A binder for this site has to reconcile greasy side chains, which favor burial, with acidic and amide groups, which need water or a polar partner. The target is a bacterial carbohydrate kinase PfkB domain-containing protein, and the binder is a nanobody. All structures here are computed, and each verdict on binding is a prediction drawn from the modeled interface.

Target sequence: MKKIETIEDMDKYGKKIIEMGAQNAIVSYGKKGSMFFSKDGHSYISEEIHVNEVVNSVACRDAMISGFIGTLARTSDTLEAYKVAVAAATATAEVLDLPTREEIEKIIPKVVINQFS

Starting nanobody: EVQLVESGGGTVQPGGSLRLSCEVSGTNIRIIRMGWDRQAPGKQRELVATIRNNGSINYADSVKGRFAISRDKDKNTVYLEMNNLKPEDTAVYYCDVFWYLVGGIPPRKSWGQGTQVTVSS

Computed backbone of the complex, before any changes:
């Protein structure tokens, strides 16, 4: 499989993951952004939210997954789940400790998600 | 690279109107979203209005019903019609874009130098 070098290749890769059976996929691009794929056949991309410095990228990824799964279980809304996932990752990047629910909720309105294709 | 050129700012009285425009240019670029932010003195920058490639539009609650965003697809130009302006709308208004290079590196945000809008009696 070729190395993914462009956003267009990432879009194709994520859609392939869904075609192969995944229900949802979140794929990171760079240090600050991600794409989201679901069975609706579209791809979505979050805009970067500036943070001073990402200290623990593993914690951010874990927060993203937890935020996504928890919100999906409560709401069954995949785009809302992705929005909360992005907010949780951002809140985790802004603090060295675990973010509070309130800190995450303050970031949710700042999250901008766009349909890519 | 992308260039953003804003225009249309100025001074108006309360209740007045202004129309901002922003022309976006660059070689081999694709624009995902266009929009406007503003920053008042001593405040954080806030998102005012967005328009996406699929035509969806969002406004900040503080401007709904008074501001209208639109775009000219042929020229990559975004407009903000601001009506019933209030003193609290006084700010520097920034055109912003979320864009990528075709065949290039991940998308990014860029914004212009800003245009001043002042609402005063």

Numbering is sequential along each chain. Edited residues are the binder's, and the residues they touch are the target's. Each trial is compared with the reference, the best design so far, initially the starting nanobody.

Trial 1 makes G103N and G104K in CDR3. The Gly103 backbone hydrogen-bonds to Glu8, while Gly104 grazes Thr6, Ile7 and Glu8. The edits are predicted to render the binder stickier, and both enter the reference. Asn103 only brushes Glu5 and Thr6, but Lys104 forms a backbone hydrogen bond with Ile7. The binder's Tyr100 now hydrogen-bonds to Glu8, and its Asn54 to Gln115, so the gain may come from a reseated interface.

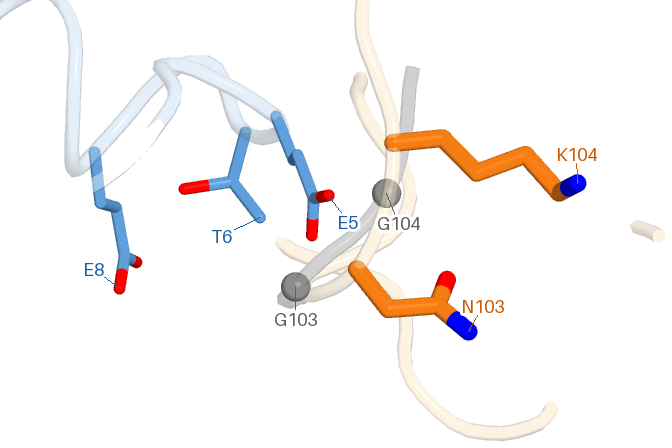
G103N and G104K near Glu5, Thr6 and Glu8, with old side chains gray, new ones orange and target residues blue. Dashes in these pictures mark polar contacts in a single prediction; the text follows the consensus of the predictions, so the two can differ.

Trial 2 combines N54G, F98Y and I105V. Asn54 in CDR2 hydrogen-bonds to Gln115; in CDR3, Phe98 lies against Ile45 and Glu47, and Ile105 against Glu5, Thr6 and Ile7. With these installed, the binder is expected to be far inferior. No reliable pose emerges. Losing an amide, adding a hydroxyl beside Ile45 or shortening a packing side chain could each contribute.

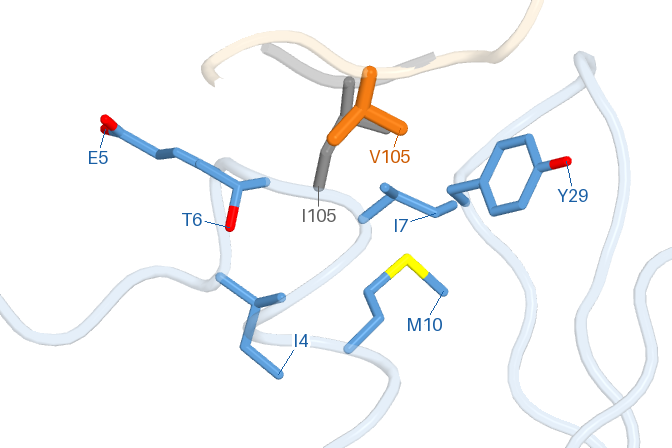
I105V near Glu5, Thr6 and Ile7.

Trial 3 tries R52L, F98M and Y100K. Arg52 in CDR2 hydrogen-bonds to Asn114 and the Ile113 backbone, Phe98 covers Ile45 and Glu47, and Tyr100 touches Ile7, Glu8 and Phe116. Modeling suggests that the edits greatly loosen binding. The binder's placement becomes uncertain, plausibly because leucine cannot supply arginine's hydrogen bonds and both aromatic rings are gone.

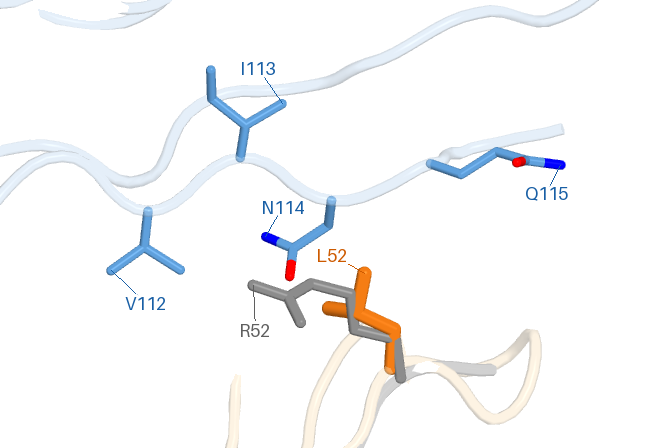
R52L, overlaid on the reference pose, near Ile113 and Asn114.

Trial 4 pairs Y100F with I105E. Tyr100 hydrogen-bonds to Glu8, and Ile105 rests along Glu5 to Ile7. The predicted outcome is a much looser binder than the reference, with no dependable pose. Phenylalanine lacks tyrosine's hydroxyl, and glutamate brings negative charge to an already acidic stretch; either could be costly.

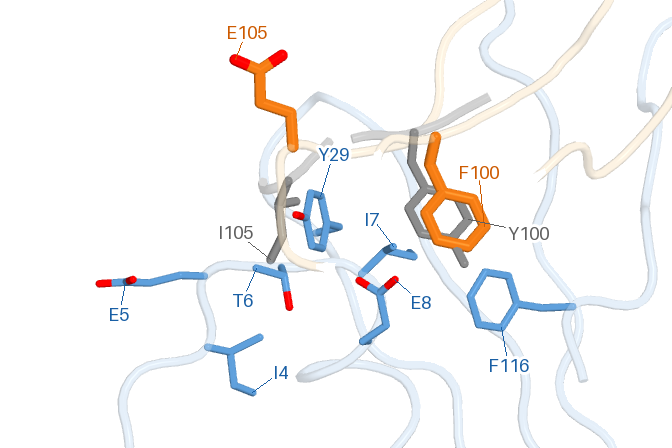
Y100F and I105E near Glu5, Ile7, Glu8 and Phe116.

Trial 5 introduces I32L, N103D and K104Y. Ile32 in CDR1 contacts Ile45, Asn114 and Phe116, Asn103 skims Glu5 and Thr6, and Lys104 pairs its backbone with Ile7. The edits leave the binder less sticky in the prediction. Positions 103 and 104 keep their contacts, but Leu32 retains only Phe116. The binder's Arg52 also loses its bond to Ile113, and its Phe98 leaves Ile45, suggesting that leucine's different branching unsettles the neighboring packing.

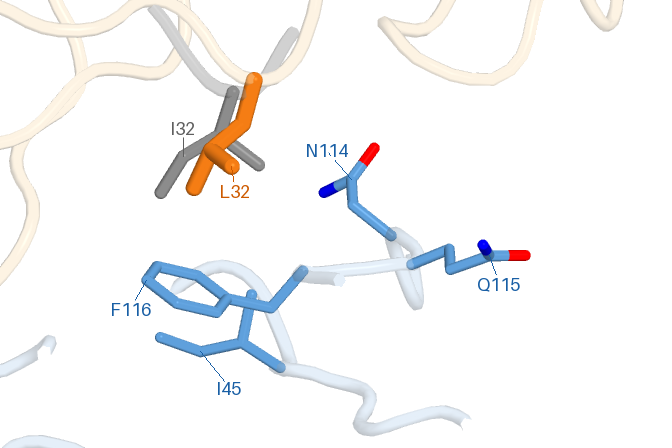
I32L near Ile45, Asn114 and Phe116.

Trial 6 brings together R52F, F98K and I105H. The original residues meet Ile113 and Asn114, Ile45 and Glu47, and Glu5 to Ile7, respectively. With the edits in place, a far poorer binder is predicted. It finds no convincing pose, perhaps because a hydrogen-bond donor turns nonpolar while nonpolar packing residues turn polar.

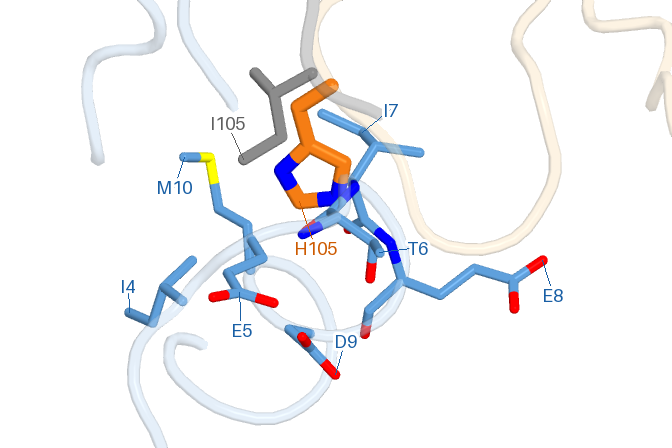
I105H, overlaid on the reference pose, near Glu5, Thr6 and Ile7.

Trial 7 makes F98L and N103L. Phe98 sits on Ile45 and Glu47, while Asn103 scarcely reaches Glu5 and Thr6. The model points to much weaker binding and gives no trustworthy pose. Leucine keeps position 98 hydrophobic, so the ring's shape may matter, though a greasy residue at 103 could also hurt.

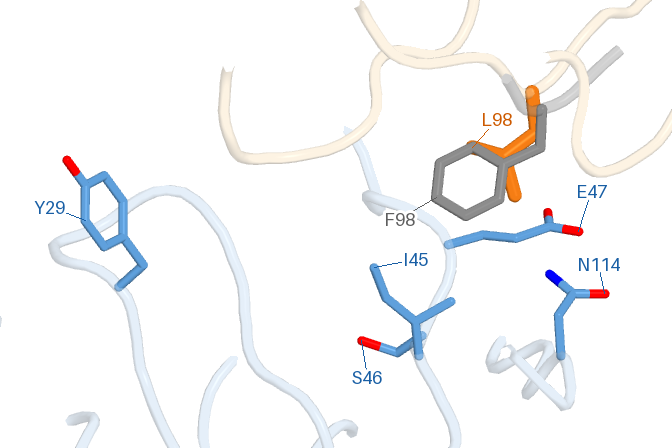
F98L near Ile45, Ser46 and Glu47.

Trial 8 couples F98V with P106E. Phe98 contacts Ile45 and Glu47, and Pro106 in CDR3 leans on Tyr29. Binding is likely far looser than the reference's, by prediction, and the pose is unresolved. Valine offers less surface, while replacing proline probably makes the loop more flexible.

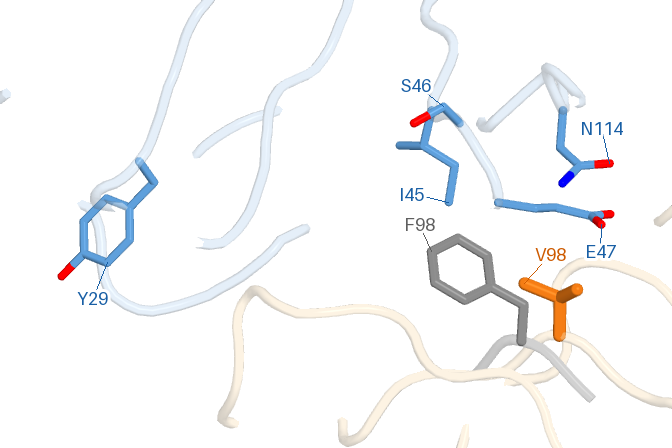
F98V near Tyr29, Ile45 and Glu47.

Trial 9 tests F98G and Y100I. Between them, the original rings cover Ile45, Glu47, Ile7, Glu8 and Phe116. The edits are computed to make the binder far less sticky. No settled pose appears, consistent with losing broad packing surfaces and the hydrogen bond to Glu8.

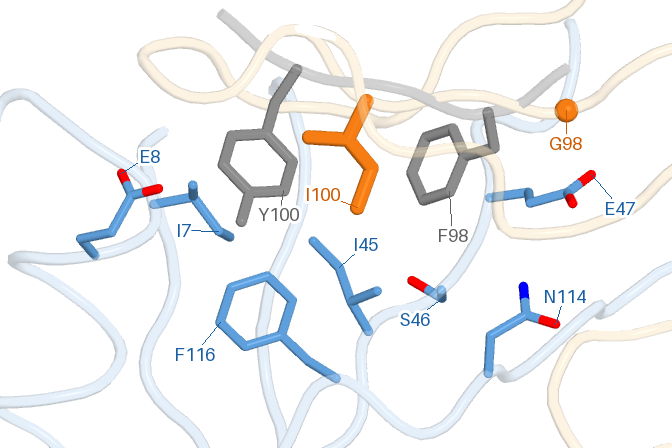
F98G and Y100I near Ile7, Glu8, Ile45, Glu47 and Phe116.

Trial 10 combines R33K, R52W and Y100W. Arg33 in CDR1 forms a salt bridge with Glu47, Arg52 bonds to Ile113 and Asn114, and Tyr100 to Glu8. With these installed, the binder is predicted to be greatly inferior, lacking a credible pose. Lysine keeps the charge and tryptophan can donate a hydrogen bond, but their reach and geometry may not suit these partners.

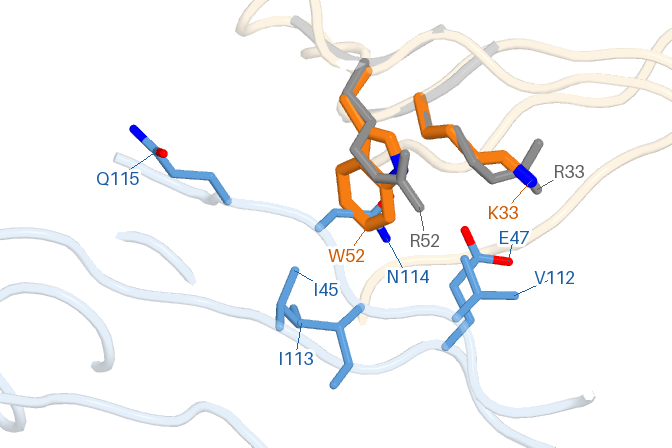
R33K and R52W, overlaid on the reference pose, near Glu47, Ile113 and Asn114.

Trial 11 makes R52Y and K104H. Arg52 engages Ile113 and Asn114, and Lys104 bonds to Ile7 through its backbone. Modeling indicates a large loss of binding, with no firm placement. That backbone bond survives tyrosine at 104 in trial 5, so the missing arginine is the likelier cause.

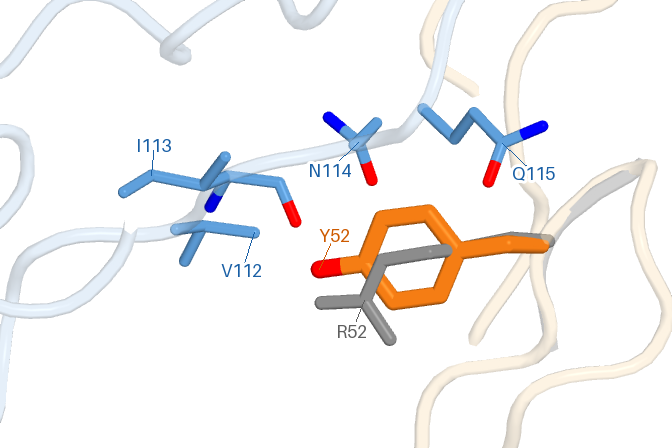
R52Y, overlaid on the reference pose, near Ile113 and Asn114.

Trial 12 pairs N54R with I105L. Asn54 contacts Gln115, and Ile105 lines Glu5 to Ile7. The predicted binding is about on par with the reference, and neither edit is adopted. Arg54 reaches Gln115, Phe116 and Ser117, hydrogen-bonding to the Phe116 backbone, while Leu105 keeps isoleucine's partners. The binder's Lys104 loses its bond to Ile7, so gains and losses may cancel.

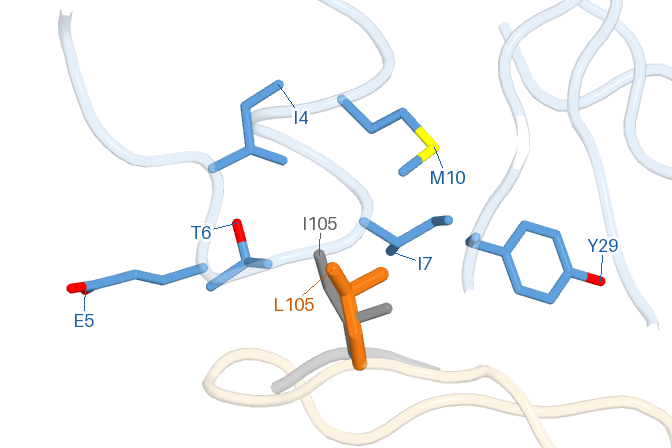
I105L near Glu5, Thr6 and Ile7.

Trial 13 tries I32L, F98W and P107L. Ile32 touches Ile45, Asn114 and Phe116, Phe98 touches Ile45 and Glu47, and Pro107 in CDR3 touches Tyr29 and Ile45. The edits render the binder less sticky, according to the model. Leu32 loses Ile45, Trp98 shifts to Val112 and Asn114, and Leu107 meets Ile45, Glu47 and the Glu48 backbone. The binder's Arg33 loses its salt bridge and its Arg52 the bond to Ile113, for which the new contacts apparently cannot compensate.

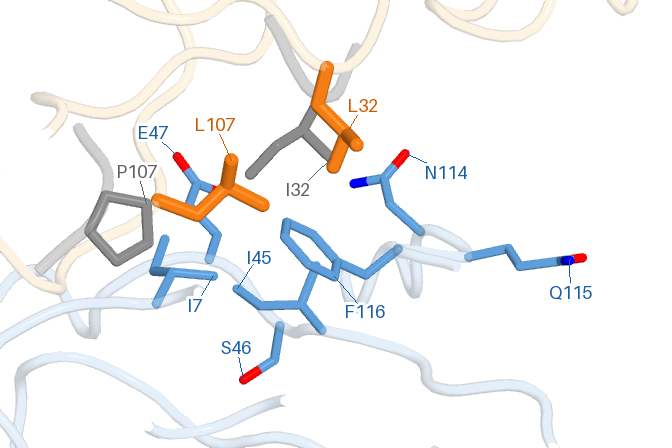
I32L and P107L near Ile45, Glu47, Asn114 and Phe116.

Trial 14 introduces I32W, R52K and Y100R. Ile32 and Tyr100 both contact Phe116, while Arg52 bonds to Ile113 and Asn114. With these installed, a much inferior binder is expected, and no clear pose forms. Tryptophan may crowd the site, lysine lacks arginine's spread of donors, and arginine may pack less well than tyrosine.

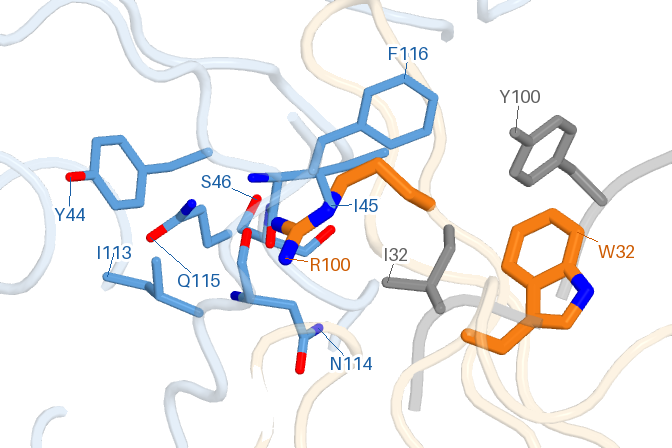
I32W and Y100R, overlaid on the reference pose, near Ile45, Asn114 and Phe116.

Trial 15 makes I32F and P107S. Both original residues rest against Ile45, with Ile32 also meeting Asn114 and Phe116, and Pro107 meeting Tyr29. The modeling suggests sharply loosened binding and leaves the pose in doubt. Extra bulk on one side of Ile45 and a small polar residue on the other probably spoil the fit.

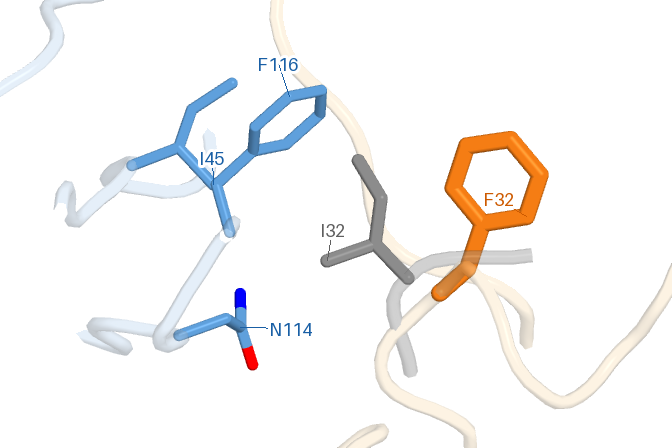
I32F, overlaid on the reference pose, near Ile45, Asn114 and Phe116.

Trial 16 combines L101N and I105L in CDR3. Leu101 has no persistent target contact, and Ile105 lies along Glu5 to Ile7. The prediction is a tighter binder than the reference, and both edits carry forward. Asn101 stays off the target and Leu105 keeps the same partners, while the binder's Asn54 stops packing against Gln115 and its Lys104 loses the Ile7 bond. These contacts do not explain the gain.

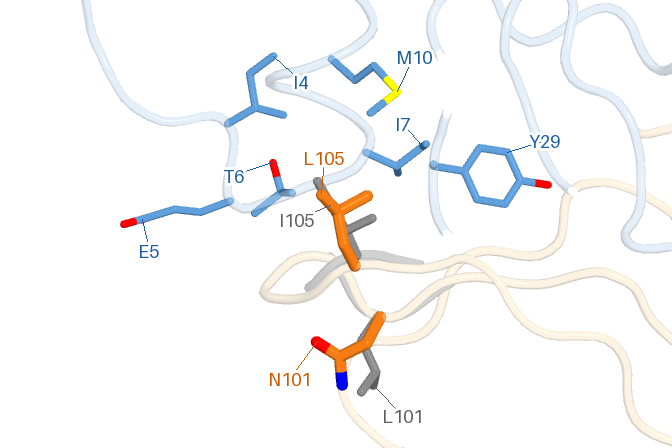
L101N and I105L, with Glu5, Thr6, Ile7 and Met10.

Trial 17 pairs F98I with N103I. Phe98 covers Ile45 and Glu47, and Asn103 sits at the fringe near Glu5 and Thr6. The edits are predicted to make the binder far less sticky, with no reliable pose. As in trial 7, aliphatic residues may fit poorly at either position.

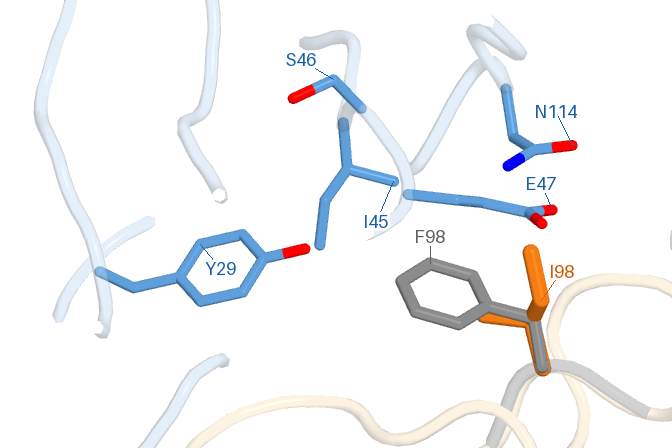
F98I, overlaid on the reference pose, near Ile45, Ser46 and Glu47.

Trial 18 makes N28F in CDR1 and N53P and N58D in CDR2, none of whose original residues steadily touches the target. With these installed, the binder is predicted to be superior, and all are kept. The new residues also make no lasting contact, but the binder's Leu105 now reaches Met10. An indirect effect on loop shape is possible, and no single edit can take the credit.

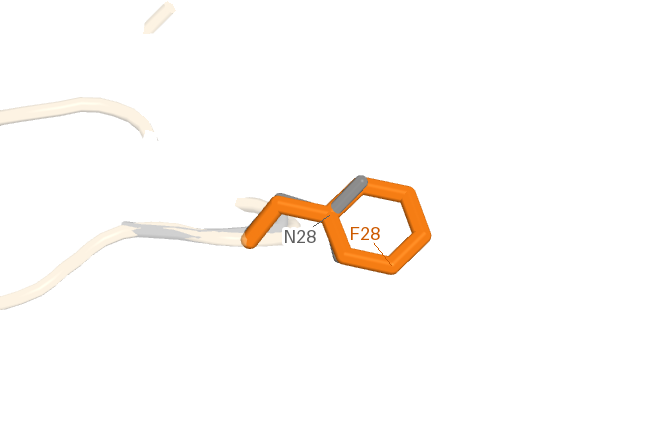
N28F, with no target residue close enough to be drawn.

This last design is the overall best, carrying N28F, N53P, N58D, L101N, G103N, G104K and I105L. It has a confidently modeled interface and is predicted to bind far better than the start.

Final nanobody: EVQLVESGGGTVQPGGSLRLSCEVSGTFIRIIRMGWDRQAPGKQRELVATIRPNGSIDYADSVKGRFAISRDKDKNTVYLEMNNLKPEDTAVYYCDVFWYNVNKLPPRKSWGQGTQVTVSS

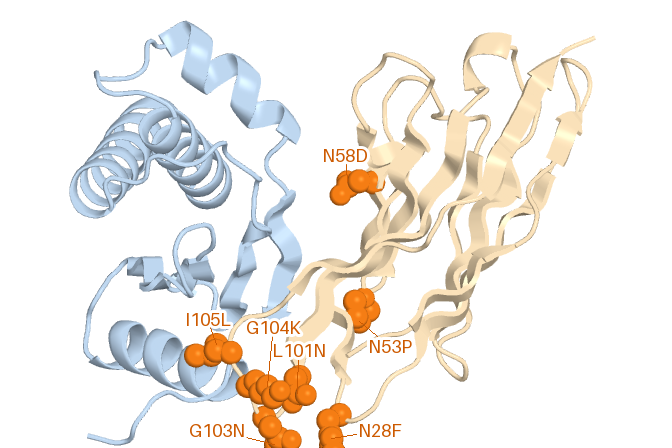
The final complex, with the target pale blue, the binder pale orange and side chains differing from the start as orange spheres.

The predictions favor preserving the binder's central contacts, although every trial bundles edits and so leaves individual preferences as inferences. The target's hydrophobic Ile7, Tyr29, Ile45 and Phe116 are best served by isoleucine at binder position 32, phenylalanine at 98, tyrosine at 100 and prolines at 106 and 107. Among the polar groups, Glu8 takes a hydrogen bond from the binder's Tyr100, Glu47 takes salt bridges from its Arg33 and Lys109, and Asn114 and the Ile113 backbone take hydrogen bonds from its Arg52. Binder position 105 suits leucine or isoleucine, lying along the target's Glu5 to Ile7.

The predictions argue against replacing the binder's Ile32, Arg52, Phe98 or Tyr100, even conservatively, and against polar or charged residues at 105. The modeled gains come instead from the CDR3 tip and from loop positions that do not themselves touch the target.